# Reading a minibinder interface on a DUF2007 protein

The target, a DUF2007 domain-containing protein from Rikenellaceae: MKVVQKFDNAISANICKGVLEENGVPAFVLGENLVWSTGAVNTDLVSIEVVVDDSLYDEAMRILGSEPSGQEIRQN

The starting design, a 90-residue minibinder: SPEVEAMATDEGIKELIEELEEVLESGASPEELKAKAEKAGMVALVIYKERPVLKSSLLRLYLRMKNYPQNLEEGLEAAIDFFRDVLAEN

Co-folded model of the target and the binder:
């Protein structure tokens, strides 16, 4: 497992996971349960991680760095 | 939860868009902006799981919200645009 991105909140982490899954890359959010267990939410002391299988890391980074632009440049 | 799932209906989404636009126009406090951004993000996650969503719409939401605590107004605008994209897909 490799970390593709770290977040200070569960919302952004789960959106990141959603993007990867919509593009066929299974992803997992780590540290979300620790945040709830300690009562710490959105603090500098907590890091929520999105991870993927090592073999999918390059594909995941490509997806997250891509342009949402194909037909969507024309948002009519 | 059934109440959260009801918020993912077209009517719930339209009401949320109006709420978020009002907050942006009202000069809301950072605390109120943060609370609304959290609500908007949670609804966006329910929508992603409950309804078809374009990959590009979700990626755009991610790119605009990944720095979420640093720019609450941009996060709210990103959520509004995402919700409008969802409504337009019908």
């Amino acid at each position: 497992m490799k970390v593709v991105q770290k977040f200070d909140n569960a919302i952004s982490a789960n959106i990141c996971k959603g993007v990867l899954e919509e593009n066929g890359v299974p992803a997992f959010v780590l540290g979300e349960n620790l945040v709830w267990s300690t009562g710490a939410v959105n603090t500098d002391l907590v890091s929520i991680e999105v991870v993927v299988d090592d073999s999918l890391y390059d594909e995941a980074m490509r997806i997250l760095g891509s342009e949402p632009s194909g037909q969507e440049i024309r948002q009519n | 939860s059934p109440e959260v799932e009801a918020m993912a209906t077209d009517e719930g989404i339209k009401e949320l868009i109006e709420e978020l636009e009002e907050v942006l126009e009202s000069g809301a406090s950072p605390e109120e902006l943060k609370a609304k951004a959290e609500k908007a993000g949670m609804v966006a996650l329910v929508i992603y799981k409950e309804r078809p969503v374009l990959k590009s719409s979700l990626l755009r939401l991610y790119l605009r919200m990944k720095n979420y605590p640093q720019n609450l107004e941009e996060g709210l605008e990103a959520a509004i645009d995402f919700f409008r994209d969802v409504l337009a897909e019908n």

The target site centered on a helical surface running from Ile11 to Asn23. It was flanked by strand residues Gln5 and Phe7, loop residues Asp8 and Asn9, and a stretch from Ile63 into the loop bearing Ser66 and Pro68. The binder faced it with helices 3 and 4 and the following loop. All structures here were computed, and every statement about binding is a prediction drawn from a modeled interface, not a measurement.

## Step 1: L59F/L61Y/Y62L

With L59F/L61Y/Y62L, the design was expected to be a much weaker binder than the start. In binder helix 4, Leu59 had rested against target Ser66 and Leu61 against target Ile15. Binder Tyr62 had hydrogen-bonded to target Gln5 while lying among Phe7, Cys16, Val19 and Leu64. Leucine lacks that reach and hydroxyl, but the variant could not be placed reliably, so this explanation remained tentative.

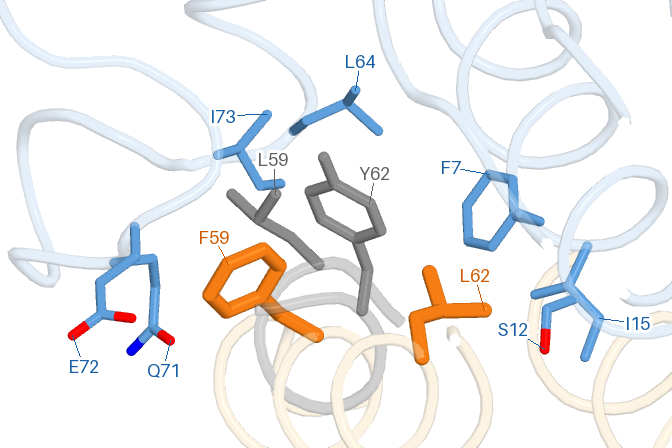
Y62L and L59F near target Phe7, Ile15 and Leu64, with old side chains gray, new ones orange and target residues blue. The close-ups each come from a single predicted structure, whose polar contacts are dashed; only those that persist from model to model count as bonds in the text.

## Step 2: K55R/R60Y/K66N

K55R/R60Y/K66N was expected to make a far weaker binder. On binder helix 4, Lys55 had lain against target Glu22, Arg60 had hydrogen-bonded to the backbone of target Pro68, and Lys66 had grazed target Gln5, Phe7 and Ser12. Tyrosine cannot reproduce arginine's flexible, charged tip, but with no trustworthy model of the complex, no single substitution could be blamed.

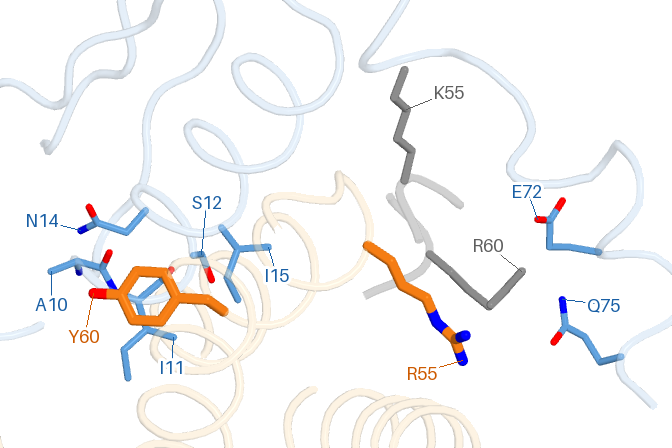
R60Y and K55R, with the variant laid onto the earlier design's pose, and target Ile11, Asn14, Ile15 and Glu72.

## Step 3: K55R/L58F/D85E

A much weaker binder was expected from K55R/L58F/D85E. Binder Leu58, in helix 4, had covered target Gly18 and Val19, while Asp85 in binder helix 5 had no lasting contact. Glycine lets a neighboring helix approach closely, so phenylalanine may have been too bulky. The binding arrangement was again uncertain, and K55R, beside target Glu22, was also a suspect.

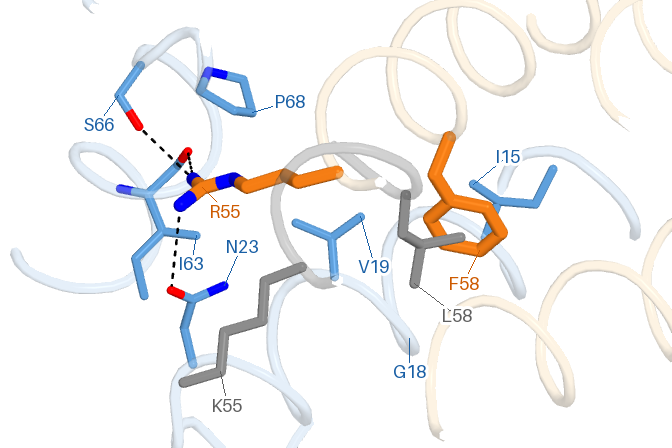
K55R and L58F with target Ile15, Gly18, Val19 and Asn23.

## Step 4: Y48I

Y48I alone was expected to give a much stronger binder, and it became the best design so far. Tyr48 in binder helix 3 had leaned on target Gly18 and Glu22, whereas isoleucine only brushed target Ile15 and Gly18. Elsewhere, binder Lys55 gained contact with target Asn23, binder Leu58 with target Glu22, and binder Tyr68 with target Ile11. Removing the ring plausibly let the rest of the surface settle more closely.

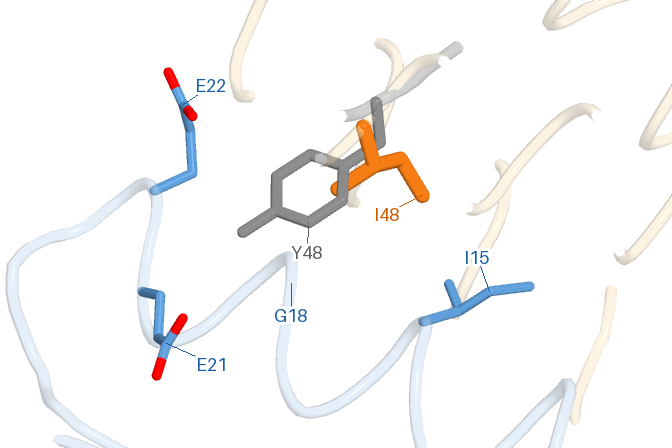
Y48I with target Ile15, Gly18, Glu21 and Glu22.

## Step 5: A37R/L45I/L58M

Adding A37R/L45I/L58M to that design was expected to yield a much weaker binder. In binder helix 3, Arg37 lost alanine's faint touch on target Ile11, while Ile45 added that residue to leucine's partners, target Asn14 and Ile15. Binder Met58 kept target Val19 and Glu22 but left Gly18.

The whole binder shifted. Its Lys55 left target Glu22 and approached the like-charged target Arg62, and its Leu59 lost target Ser66 and Pro68. The few new contacts apparently did not compensate.

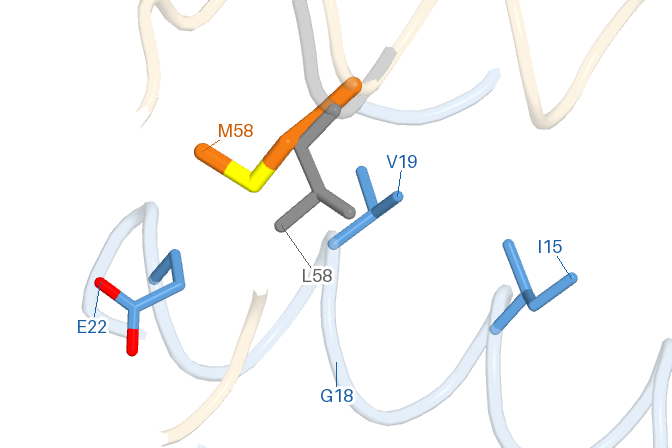
L58M with target Ile15, Gly18, Val19 and Glu22.

## Step 6: L59K/L63I/Y68H

The L59K/L63I/Y68H variant was expected to be a far weaker binder. Binder Lys59 hydrogen-bonded to the backbone of target Ile63 and Ser66, which leucine's side chain cannot do, and binder Ile63 retained leucine's contact with target Pro68. In the binder loop, however, Tyr68 had lain against target Asn9 and Ile11, with a backbone hydrogen bond to Asn9, and histidine kept none of this. Binder Met65 also lost its backbone bond to target Ser12. The loosened loop was a plausible cause.

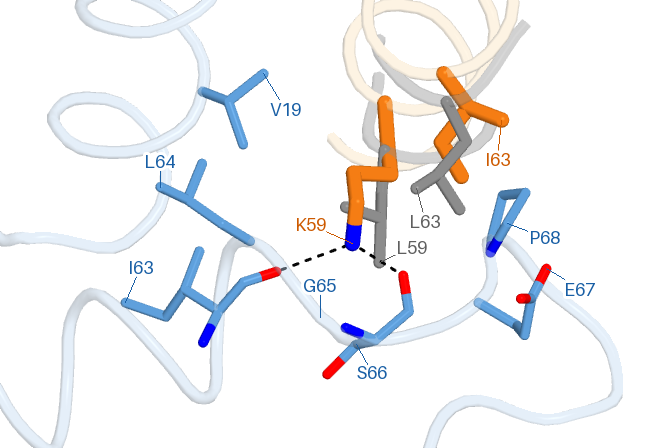
L59K and L63I with target Ile63, Leu64, Ser66 and Pro68.

## Step 7: L58R/L59M/Y62Q

L58R/L59M/Y62Q was expected to produce a much weaker binder, and no dependable complex emerged. Arginine put a charge where binder Leu58 had covered target Gly18 and Val19, and methionine replaced the leucine beside target Ser66 and Pro68. Glutamine could still hydrogen-bond, but lacked the ring that binder Tyr62 had set among target Phe7, Cys16, Val19 and Leu64. This largely nonpolar patch probably suited the more polar replacements poorly.

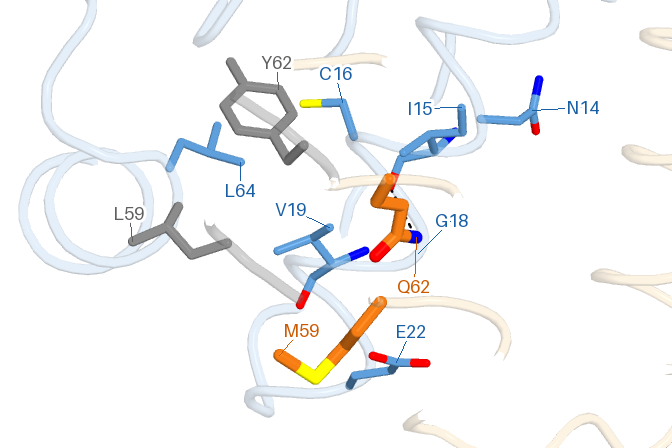
Y62Q and L59M with target Ile15, Cys16, Val19 and Leu64.

## Step 8: L63E/Q70E

With L63E/Q70E, a weaker binder was expected. Leu63 in binder helix 4 had met target Pro68, and Gln70 in the binder loop had hydrogen-bonded to target Asp8. Neither glutamate held a stable contact. A carboxylate is a poor partner for proline's nonpolar ring and cannot normally donate a hydrogen bond to aspartate, but the two effects were not separated.

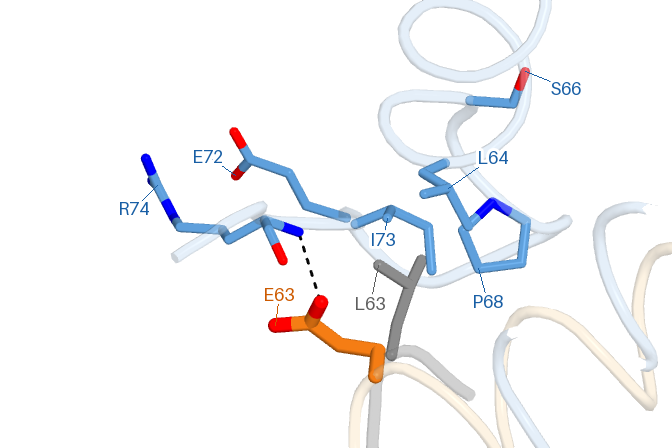
L63E with target Leu64, Ser66, Pro68 and Arg74.

## Step 9: R60M/Q70H

R60M/Q70H was expected to leave binding strength about unchanged, and it was not adopted. Binder Met60 lay against target Pro68 as arginine had, and binder His70 preserved glutamine's hydrogen bond to target Asp8. Methionine resembles arginine's long nonpolar stem, so the charge at position 60 seemed dispensable here.

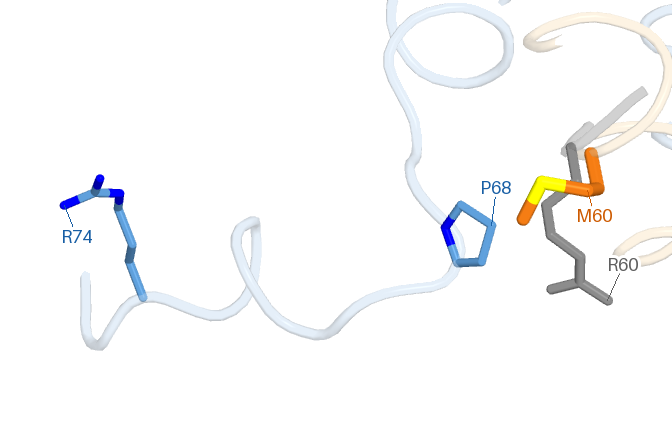
R60M with target Pro68 and Arg74.

## Step 10: R60I/Q70L

The pair R60I/Q70L was expected to make a much weaker binder. Binder Ile60 still reached target Pro68, but binder Leu70, with no polar group, lost target Asp8. Binder Lys55 also left target Asn23, and binder Tyr62 lost its hydrogen bond to target Gln5. These more distant losses suggested a disturbance of helix 4 that either substitution might have caused.

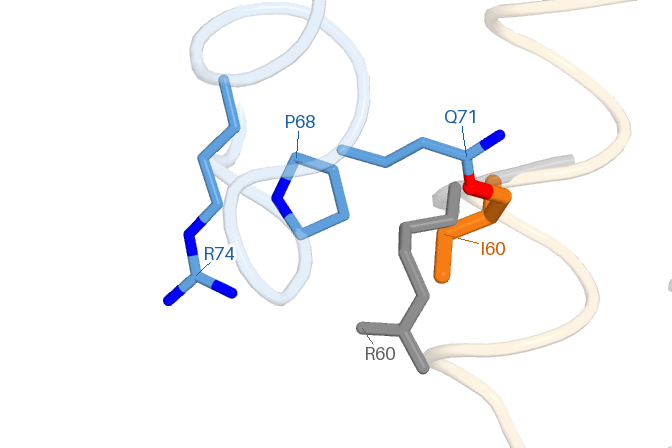
R60I with target Pro68, Gln71 and Arg74.

## Step 11: I48R/S57T/D85E

I48R/S57T/D85E was expected to give a weaker binder. Where isoleucine had made only light contact, binder Arg48 hydrogen-bonded to the backbone of target Gly18 and formed salt bridges with target Glu21 and Glu22. Binder Thr57 and Glu85 replaced residues without steady partners; the first grazed target Glu72, and the second brought a like charge near it.

Binder Glu38 gained target Ile11, but binder Leu58 lost target Glu22, a contact that had arrived with Y48I. Exposed salt bridges may not have offset renewed bulk at position 48 or the repulsion.

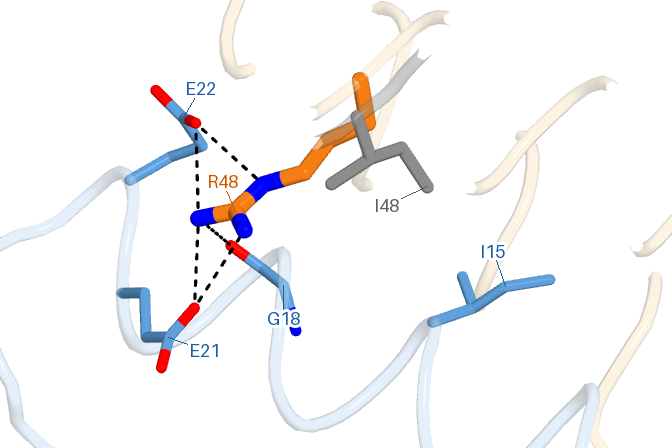
I48R with target Ile15, Gly18, Glu21 and Glu22.

## Step 12: S57E/R60A/Y68F

A far weaker binder was expected from S57E/R60A/Y68F. Binder position 57 remained without a partner, and binder Ala60 still touched target Pro68. Binder Phe68 merely skimmed target Asn9 and Ser12, losing tyrosine's backbone hydrogen bond to Asn9 and its contact with Ile11. As with histidine, another ring did not reproduce tyrosine's fit, though the accompanying substitutions may have contributed.

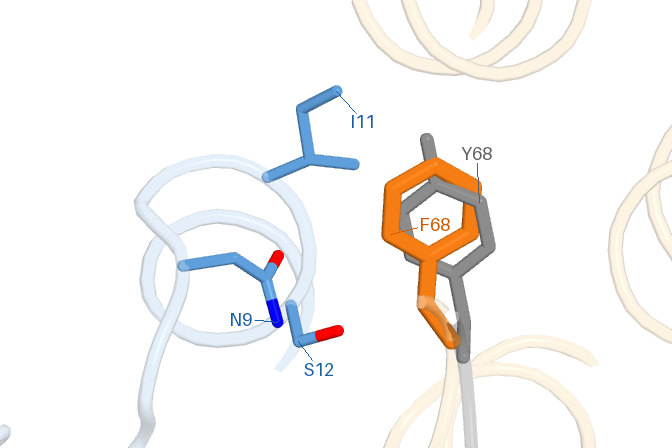
Y68F with target Asn9, Ile11 and Ser12.

## Step 13: R60H/P69A

R60H/P69A was expected to be a much weaker binder. Binder His60 stayed against target Pro68. In the binder loop, Pro69 had rested on target Asn9, while alanine only brushed target Asp8. Binder Tyr62 lost its bond to target Gln5, and binder Leu63 left target Pro68. Proline restricts the backbone, so its removal may have relaxed a useful loop shape, although R60H could also have mattered.

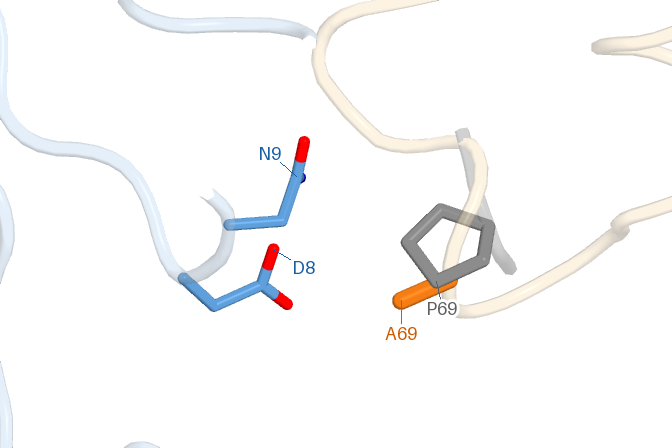
P69A with target Asp8 and Asn9.

## Step 14: K39L/E50K/L59K

With K39L/E50K/L59K, the design was expected to be a stronger binder and became the best design so far. Positions 39 and 50 in binder helix 3 had no regular target contact before or after. Where leucine had simply touched target Ser66 and Pro68, binder Lys59 lay along target Leu64 and Pro68 and hydrogen-bonded to the backbone of target Ile63 and Ser66, as well as to the Ser66 side chain.

Lysine's amino group suits the exposed carbonyls at a helix end, making it a likely, though unisolated, contributor. Binder Met65 lost its bond to target Ser12 here too, so that loss alone was unlikely to explain step 6.

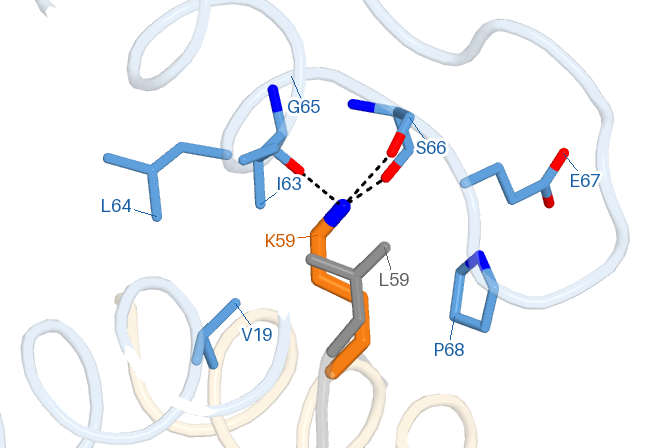
L59K with target Ile63, Leu64, Gly65, Ser66 and Pro68.

## Step 15: K59T/Y68K/P69T

Introducing K59T/Y68K/P69T was expected to give a much weaker binder. Threonine was probably too short to reach the target Ile63 and Ser66 backbone as binder Lys59 had. The binder loop also lost the Tyr68 ring beside target Asn9 and Ile11, along with the rigid Pro69. The variant's position on the target was uncertain, leaving these explanations as inferences.

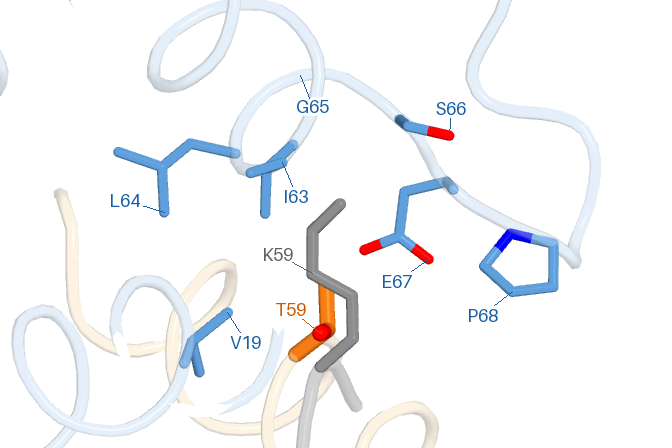
K59T with target Ile63, Leu64, Ser66 and Pro68.

## Step 16: Q70E/A79L

Q70E/A79L was expected to make a stronger binder, and both substitutions were carried forward. Binder Glu70 traded glutamine's hydrogen bond to target Asp8 for a nearby like charge, and position 79 in binder helix 5 stayed clear of the target. The contacts did not explain the gain. Leucine may have improved the binder's own packing, and the result suggested that the bond to Asp8 was not essential.

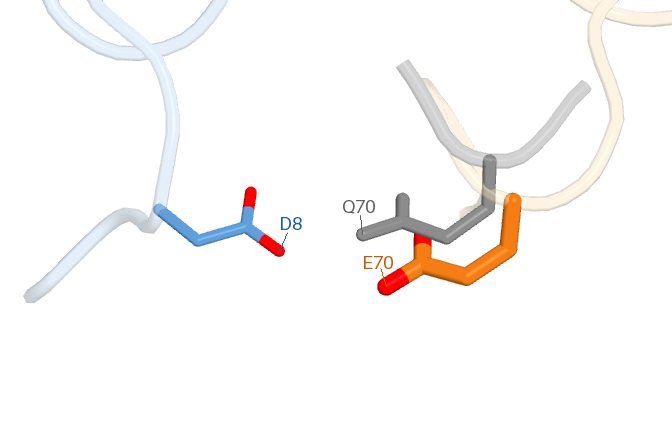
Q70E with target Asp8.

## Step 17: L45I

With L45I alone, the design was expected to be neither a stronger nor a weaker binder, so leucine stayed. Binder Leu45 had touched target Asn14 and Ile15. Isoleucine kept Asn14 and exchanged Ile15 for Ile11, while binder Ile48 took up the Ile15 contact. The nonpolar coverage seemed simply redistributed, hinting that the other substitutions drove the decline in step 5.

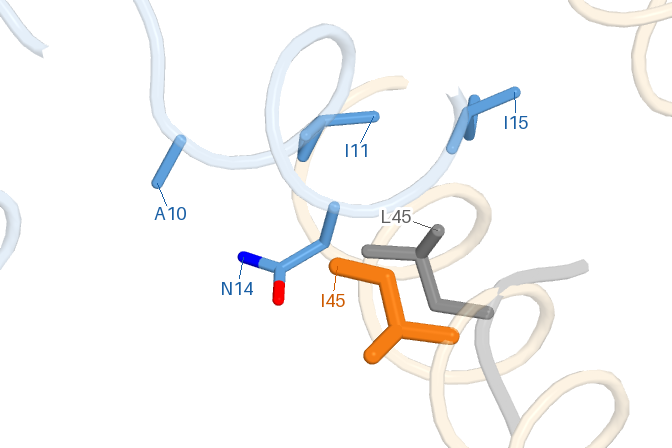
L45I with target Ala10, Ile11, Asn14 and Ile15.

## The resulting design

The overall best came from step 16 and carried K39L/Y48I/E50K/L59K/Q70E/A79L. It had a confidently modeled interface and was expected to be a much stronger binder than the start.

Its sequence: SPEVEAMATDEGIKELIEELEEVLESGASPEELKAKAELAGMVALVIIKKRPVLKSSLKRLYLRMKNYPENLEEGLEALIDFFRDVLAEN

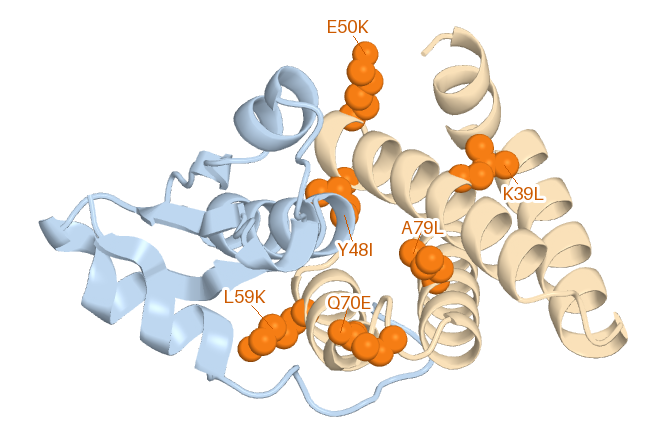
The whole final complex, with the target pale blue, the binder pale orange and side chains that differ from the start as orange spheres.

## What this target wants from a binder

The predictions favored close nonpolar coverage of target Ile15, Gly18 and Val19, supplied by binder Leu58, Leu61, Met65 and either leucine or isoleucine at 45. At binder position 48 they favored compact isoleucine over tyrosine, the only improvement traced to a single substitution.

They also favored keeping binder Tyr62, with its ring against target Cys16, Val19 and Leu64 and its hydrogen bond to target Gln5. At the edges, they favored binder Lys55 beside target Glu22 and Asn23, Lys59 reaching the target Ile63 and Ser66 backbone, and Tyr68 against target Asn9 and Ile11, with Pro69 next to it. Binder position 60 tolerated methionine, and position 70 did not require a hydrogen bond.

The predictions argued against bulk at binder position 48, replacing Leu58 or Tyr62, a negative charge facing target Pro68, and altering the binder's Tyr68–Pro69 pair. Most of these warnings came from combined substitutions, so they apply less certainly to any one residue.